Side-chain replacements in a minibinder against a DUF3365 domain protein

The target was a DUF3365 domain-containing protein from Halieaceae.

Target sequence: MRKIYTVLSLITCAVAANSNFAATPDQEVLIAEAQGLVNAFAGRLKPELKQALSDGGPTLAIEVCASQAPKIADALAAESGWSVSRVSLKERNATRAKADDWERAVLEEFDQRAAAGEPPPAINTSDIRNGQFRYMQAQGVEGVCLLCHGEELSEEVRTSLEQYYPDDMATGYSLGQVRGAISLSREF

Starting minibinder sequence: MLSEEELERTMALTRRLKREVAAAFDEMDAIESRGERPSEALARRFRDLSLENGAAMRLLYENGGYERYKREEQREFNRIHFGEQ

In silico complex, binder last:
């Protein structure tokens, strides 16, 4: 009489925690993508601005900025799938640069951080809410910015700003202030 | 209207200012790329050069000198890179 006990080894798959939230991207990855878009925007616009200043001074630079900055933002948005905009409490482009309620609150915080001595390149924030990731990078007032964003504008610059940005509010800045932000968002 | 001599001086001025604006832009960009702030003197120099260059270019536009300036720039580029007269 033979009783064979087959010990069935139940492989308990310790389901190695597949708490892989495939629908929720890693925040560090999203921040790195956002920072890459900020750099790409500056890297595309800055050479155009330098060339315009060299070829025709501040008035040509204003014209190039008016025509090229929206195109660069739209191209980056199309290439990346992100929403890409520039926003300000004192907008130059009244149609495209007006901040929403959240962006306004962030910009006010950015102004306070800059006033406390934090350098604008280090000033950013992000938020995840309702399947949307948002990232804002402060735009500081650099030396080149004072030509068109400073307190004392030439008559030539004022006339050009009035032509291209008739509702312009983006003047009266000093070095080290925040003049706005690049605002990025992505659905996930 | 500018005389021929005044046009030549304005074109020569514009060539110099263009180089100085580009150099000052690059100097400020290098400083700011390191996370530093350019001096007040450098920022003021860049502003003054940029405004002076804009005024010189506008003077060329208003007196019909811009197309001549562009042709002479191209001729100089060709001379440097292709050995033409």

All the structures and outcomes here were computed, and none was measured at the bench.

The first variant was N53L, in the binder's second helix, where Asn53 hydrogen-bonded to the backbone of target Leu53 and Ser54. Predicted binding went up, and this variant became the current lead. The new leucine only grazed target Leu53. Elsewhere, binder Glu40 and Ala43 met target Leu175 and binder Glu32 paired with target Lys46, while binder Lys18 lost its salt bridge to target Asp55. The gain may have come from a small shift in how the binder sat, more than from the leucine's own contact.

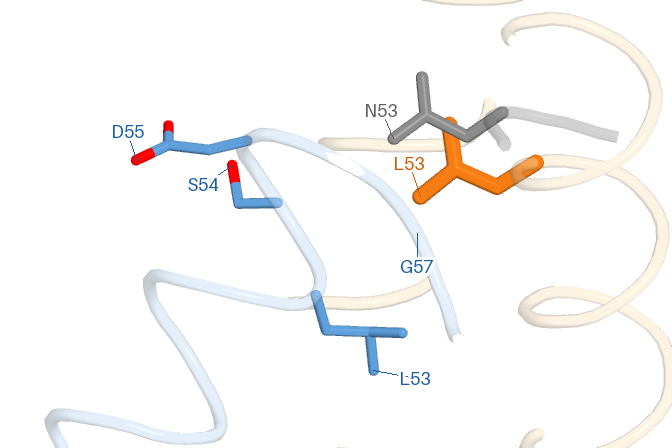
N53L near target Leu53, Ser54, Asp55 and Gly57, with the old side chain in gray, the new one in orange and target residues in blue. Dashes in these pictures mark polar contacts in a single prediction; the text goes by what most predictions agree on, which may be fewer bonds.

F46H changed a phenylalanine in the same helix that lay against target Leu53, Gly143, Val144 and Leu147. Modelled binding came out far weaker than for the current lead, and no reliable docking emerged. Histidine keeps a flat ring but brings polar nitrogens, which would probably be costly to bury in so hydrophobic a patch.

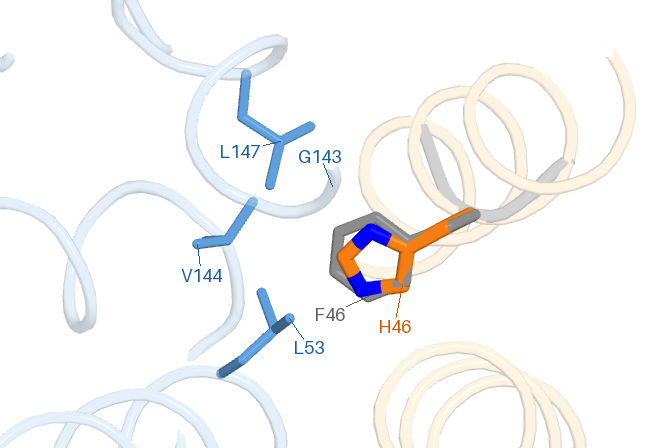
F46H laid onto the earlier design's pose, with target Leu53, Gly143, Val144 and Leu147.

R58N shortened a second-helix arginine that made only glancing contact with target Glu156. This variant was predicted to bind about as well as the current lead, and it was not kept. Asn58 hydrogen-bonded to the same glutamate, so a positive charge seemed dispensable here.

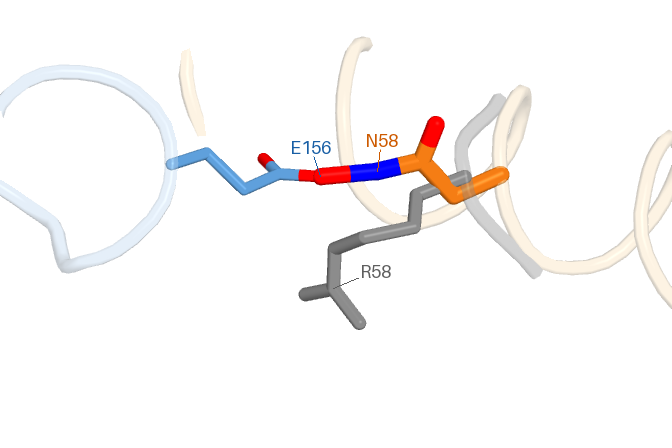
R58N beside target Glu156.

G54N added a side chain in the second helix where binder Gly54 just brushed target Pro58 and Glu156. Computed binding fell sharply, and the binder could not be placed with confidence. The likeliest explanation was crowding, since glycine lets a helix approach its partner more closely than asparagine could.

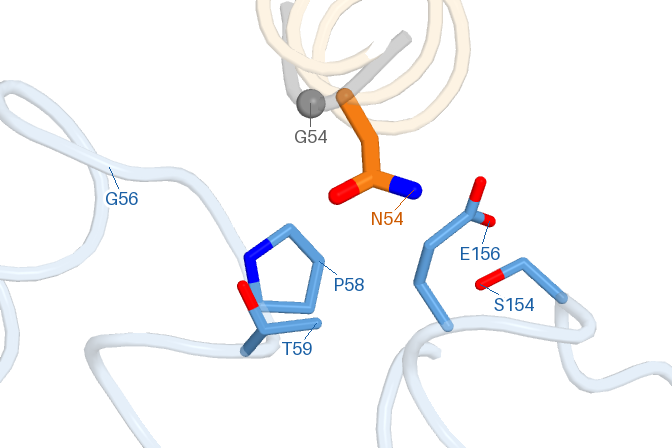
G54N with target Gly56, Pro58, Thr59, Ser154 and Glu156.

M28Y lay in the first helix, where the methionine rested on target Gly143. With tyrosine, predicted binding came out much weaker than for the current lead. Yet Tyr28 packed against target Glu142 and Gly143 and hydrogen-bonded to the Gly143 backbone, and binder Pro38 also reached Glu142. These added contacts did not explain the loss, though a rigid ring may have fitted less comfortably than a flexible methionine.

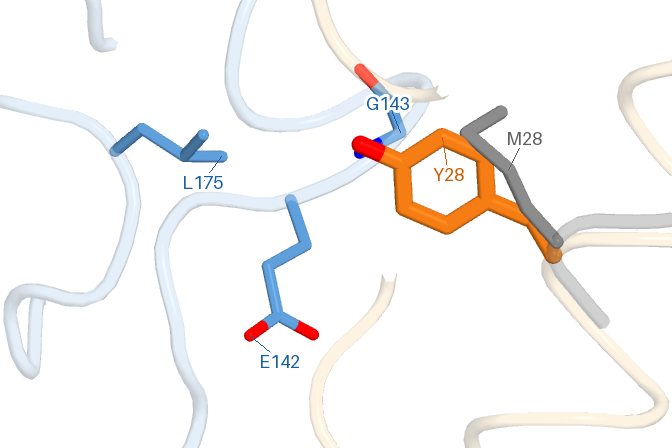
M28Y with target Glu142, Gly143 and Leu175.

M57F replaced a second-helix methionine that lay on target Asp55 and Gly56. The model made this variant a better binder than the current lead, and it was carried forward. Phe57 covered the whole stretch from target Ser54 to Gly57, where a helix gives way to a loop. Glycines leave the backbone exposed, and a flat ring was probably well suited to lying across it.

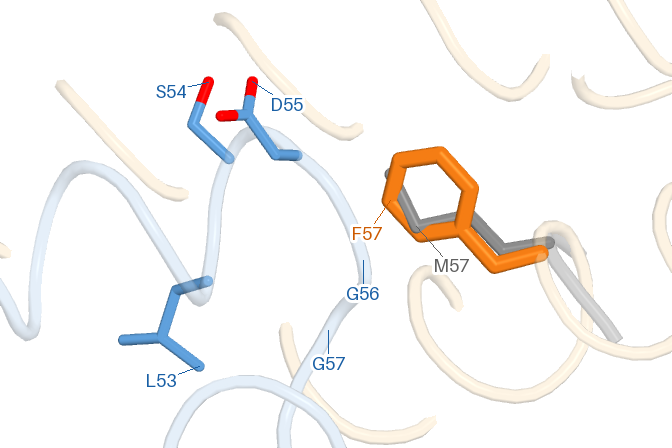
M57F with target Leu53, Ser54, Asp55, Gly56 and Gly57.

E72G removed a side chain in the third helix that had no lasting contact with the target. Predicted binding held steady, and the current lead stayed. The glycine made no lasting contact either, consistent with a position outside the interface. Binder Glu32 picked up a hydrogen bond to the backbone of target Gly143, with no obvious link to this distant replacement.

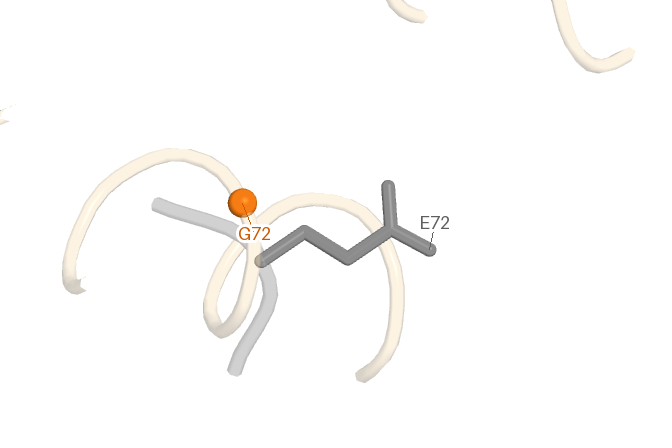
E72G, with no target residue close enough to be drawn.

L53W returned to the binder leucine that lightly touched target Leu53. Computed binding came out far weaker than for the current lead, with no dependable arrangement of the two chains. Since asparagine had been accommodated and leucine preferred, the trouble was probably size, with too little room for an indole against the end of the target helix.

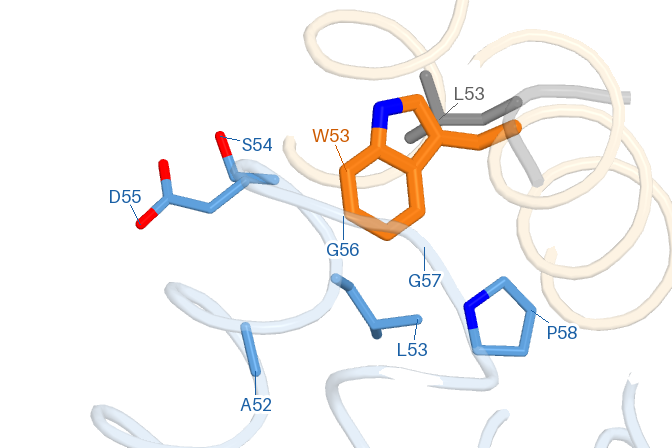
L53W laid onto the earlier design's pose, with target residues Ala52 through Pro58.

R58K exchanged one basic residue for another, at a stage when binder Arg58 formed a salt bridge with target Glu156. The variant was predicted to be as good a binder as the current lead, and was set aside. Lys58 kept the bridge and packed against the glutamate. Together with the asparagine result, this suggested a tolerant position at the rim of the interface.

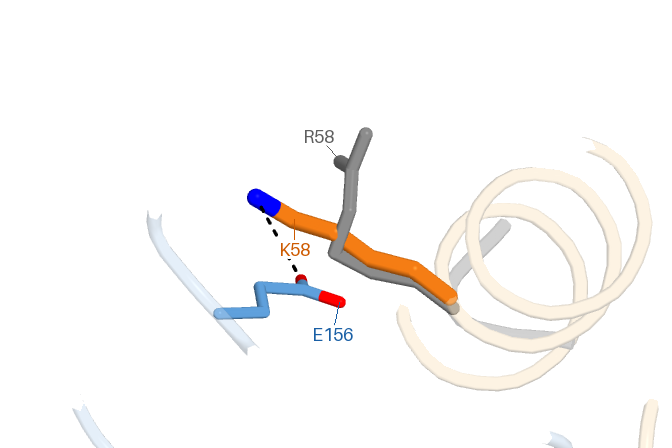
R58K beside target Glu156.

F46M revisited the binder phenylalanine sitting on target Leu53, Gly143, Val144 and Leu147. Modelled binding was essentially level, and the phenylalanine stayed. Met46 held on to Val144 alone, binder Phe25 lost its own contact with that valine, and binder Met28 reached target Glu142. That methionine served where histidine had not suggested that nonpolar character mattered more than a ring.

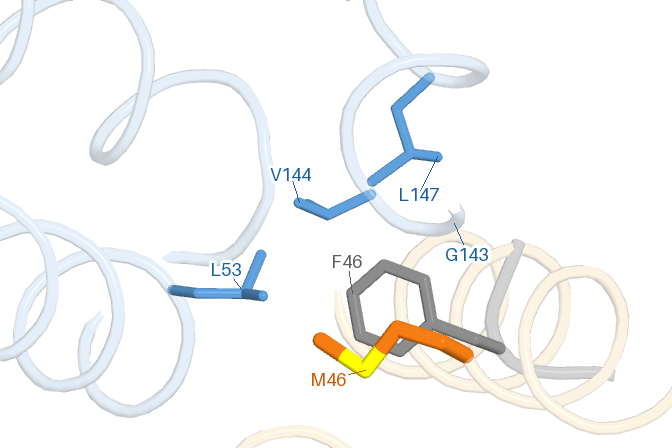
F46M with target Leu53, Gly143, Val144 and Leu147.

L7E put a charge early in the first helix, where the leucine had no persistent target contact. Predicted binding came out about equal to that of the current lead, which was retained. Glu7 also stayed clear of the target, presumably too far away for its charge to matter.

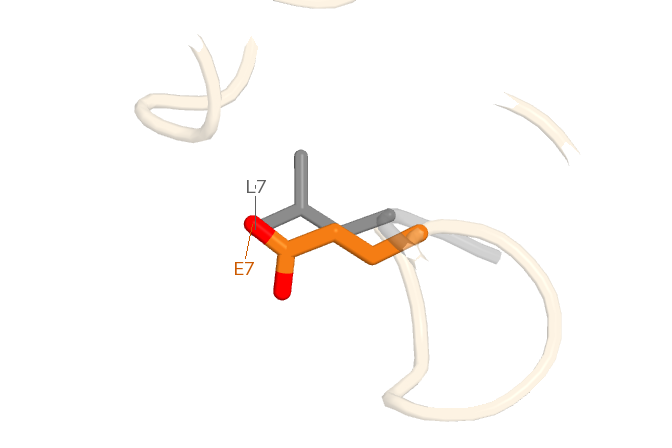
L7E, with no target residue near enough to be shown.

F57R replaced the binder ring lying across target Ser54 to Gly57. This variant was a far worse binder than the current lead in the prediction, which found no convincing pose. Arginine might have paired with target Asp55, but the preference for phenylalanine, and then methionine, suggested that this spot wanted nonpolar cover over the backbone.

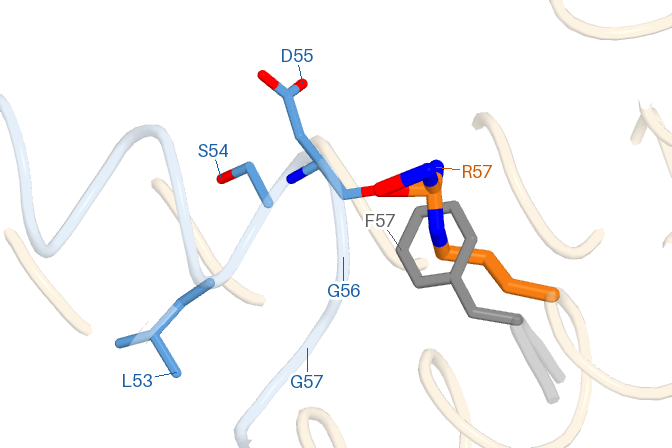
F57R with target Leu53, Ser54, Asp55, Gly56 and Gly57.

F25W enlarged a first-helix ring that packed against target Lys46, Lys50, Leu53 and Val144. Computed binding rose, and the variant took over as the current lead. Trp25 traded Lys46 for target Leu49 and kept the rest, so the indole probably filled the hydrophobic space between the target's helices more fully. Binder Glu32 also gained the hydrogen bond to the target Gly143 backbone, and binder Leu51 reached target Ser154. Binder Ala43 and Phe46 let go of target Leu175 and Gly143, respectively.

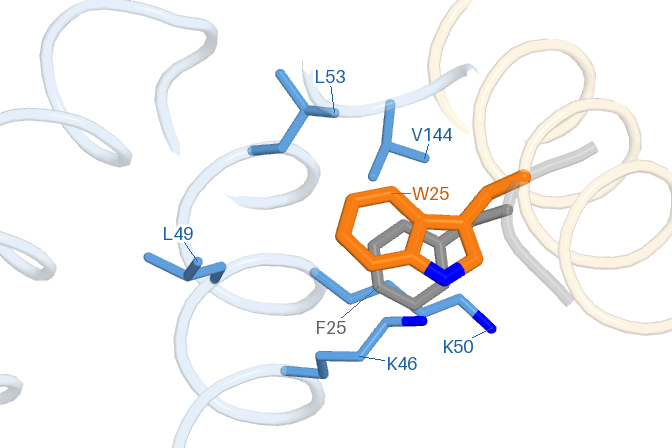
F25W with target Lys46, Leu49, Lys50, Leu53 and Val144.

R47Q neutralized a second-helix arginine that skimmed target Leu147 and Glu152. Predicted binding came out much the same as for the current lead, and the arginine was left in place. Gln47 leaned on target Leu146 instead, apparently exchanging one minor contact for another.

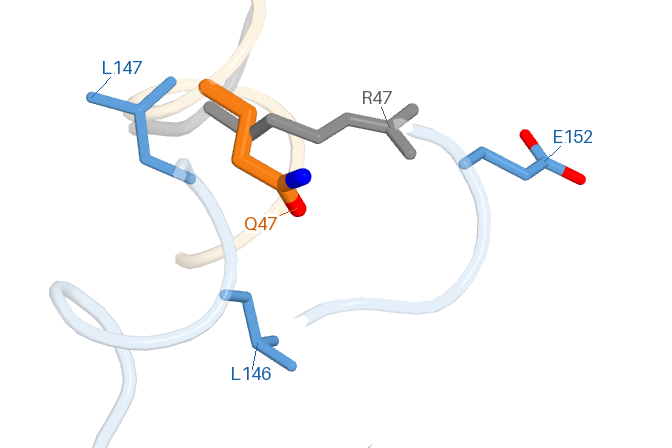
R47Q with target Leu146, Leu147 and Glu152.

S50E lengthened a small second-helix residue that sat against target Leu147. The variant was predicted to be a worse binder than the current lead. Glu50 still touched the leucine, but binder Leu51 no longer did, and a salt bridge gained between binder Glu32 and target Lys46 did not make up the difference. A bulkier, charged group was probably unwelcome against this nonpolar surface.

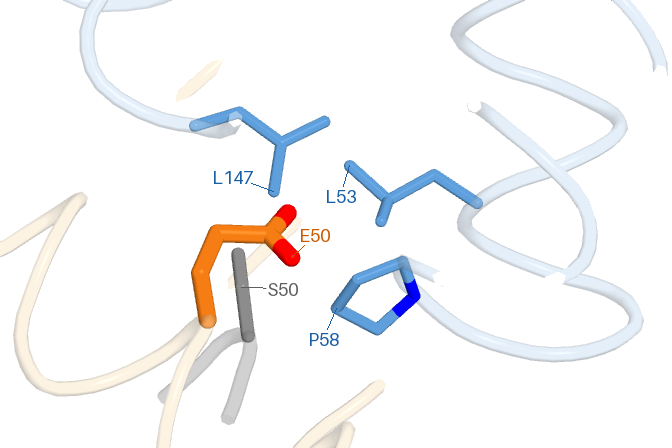
S50E with target Leu53, Pro58 and Leu147.

L51N changed the neighboring binder leucine, which packed against target Leu147 and Ser154. Modelled binding increased, and this became the current lead. Asn51 gave up the Leu147 contact and hydrogen-bonded to Ser154. The position seemed to lie where the hydrophobic patch met a polar loop, so that a short amide with a partner served better than a nonpolar side chain.

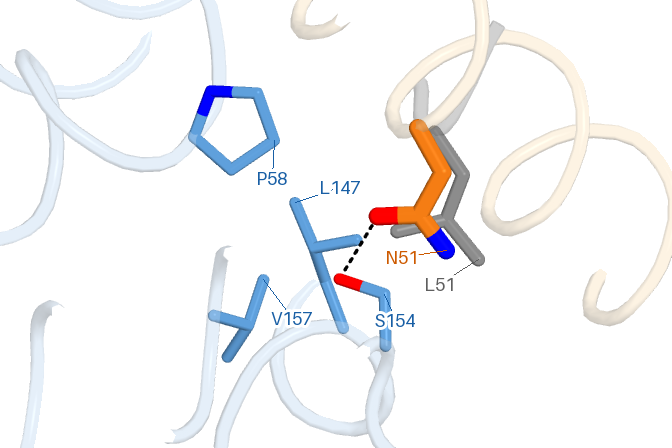
L51N with target Pro58, Leu147, Ser154 and Val157.

E32M removed a first-helix carboxylate that hydrogen-bonded to the backbone of target Gly143 while pressing against target Glu142, a like charge. Predicted binding came out far weaker than for the current lead. Met32 still packed on Glu142 but could not supply the hydrogen bond. Binder Asn51 also lost its bond to target Ser154 and binder Met28 left target Val144, although binder Phe46 and Arg47 gained contacts with target Gly143 and Leu147, respectively. The backbone bond was apparently worth more than relief from the repulsion.

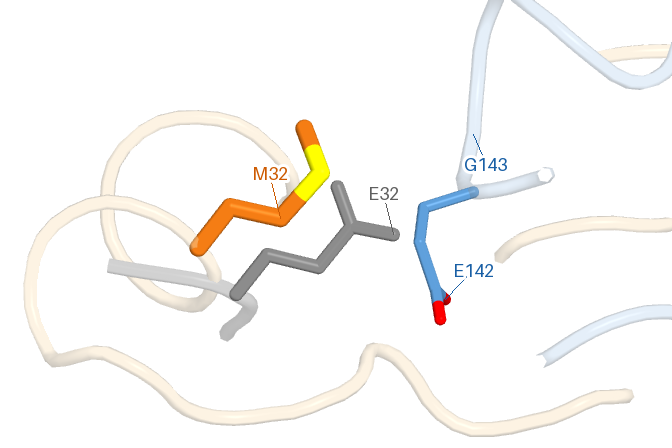
E32M with target Glu142 and Gly143.

E32Q swapped that same glutamate, bonded to target Gly143 and close to Glu142, for its neutral amide. This variant was computed to be a worse binder than the current lead, though by less than the methionine variant. Gln32 retained the packing on Glu142 but lost the backbone bond, despite new contacts from binder Ala43 to target Leu175 and binder Arg47 to target Leu147. Both results fitted the idea that a carboxylate was the better acceptor for the backbone NH at the start of a target helix.

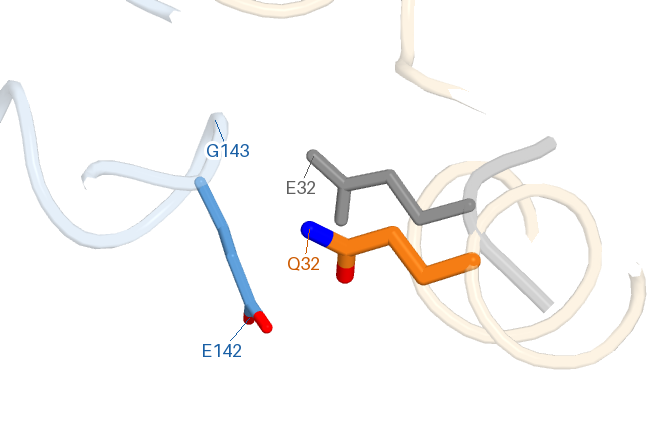
E32Q with target Glu142 and Gly143.

The best design overall carried F25W/L51N/N53L/M57F. It was predicted to bind far better than the starting minibinder, with a confidently modelled interface.

Final sequence: MLSEEELERTMALTRRLKREVAAAWDEMDAIESRGERPSEALARRFRDLSNELGAAFRLLYENGGYERYKREEQREFNRIHFGEQ

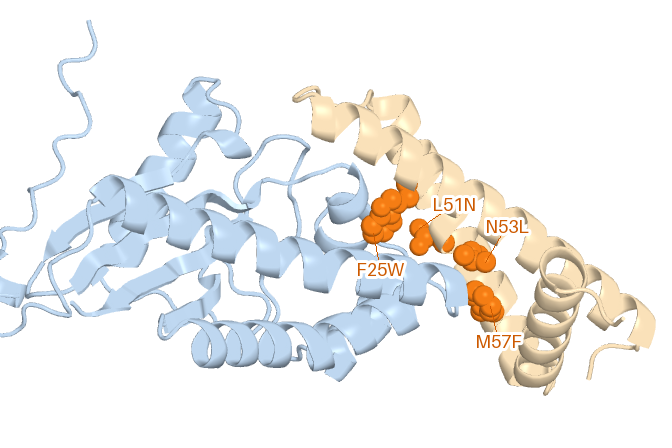
The final complex, with the target in pale blue, the binder in pale orange and the side chains that differ from the start as orange spheres.

Against this target, the predictions favored a nonpolar core over target Leu49, Leu53, Val144 and Leu147, built from tryptophan at binder position 25 and phenylalanine or methionine at 46. They also favored phenylalanine at 57 across the target's glycine-rich turn, with modest side chains nearby: serine at 50, leucine at 53 and glycine at 54. At the edges, they preferred methionine at 28, asparagine at 51 for target Ser154, and glutamate at 32 for the target Gly143 backbone, despite the neighboring negative charge.

In the final model, binder Asp26, Asp29 and Lys70 formed salt bridges with target Lys50, Lys46 and Asp55, respectively, but no variant tested their worth. Binder positions 7, 47, 58 and 72 tolerated the replacements tried. What the predictions argued against was a polar or charged group at 46 or 57, extra bulk at 28, 50, 53 or 54, and loss of the carboxylate at 32.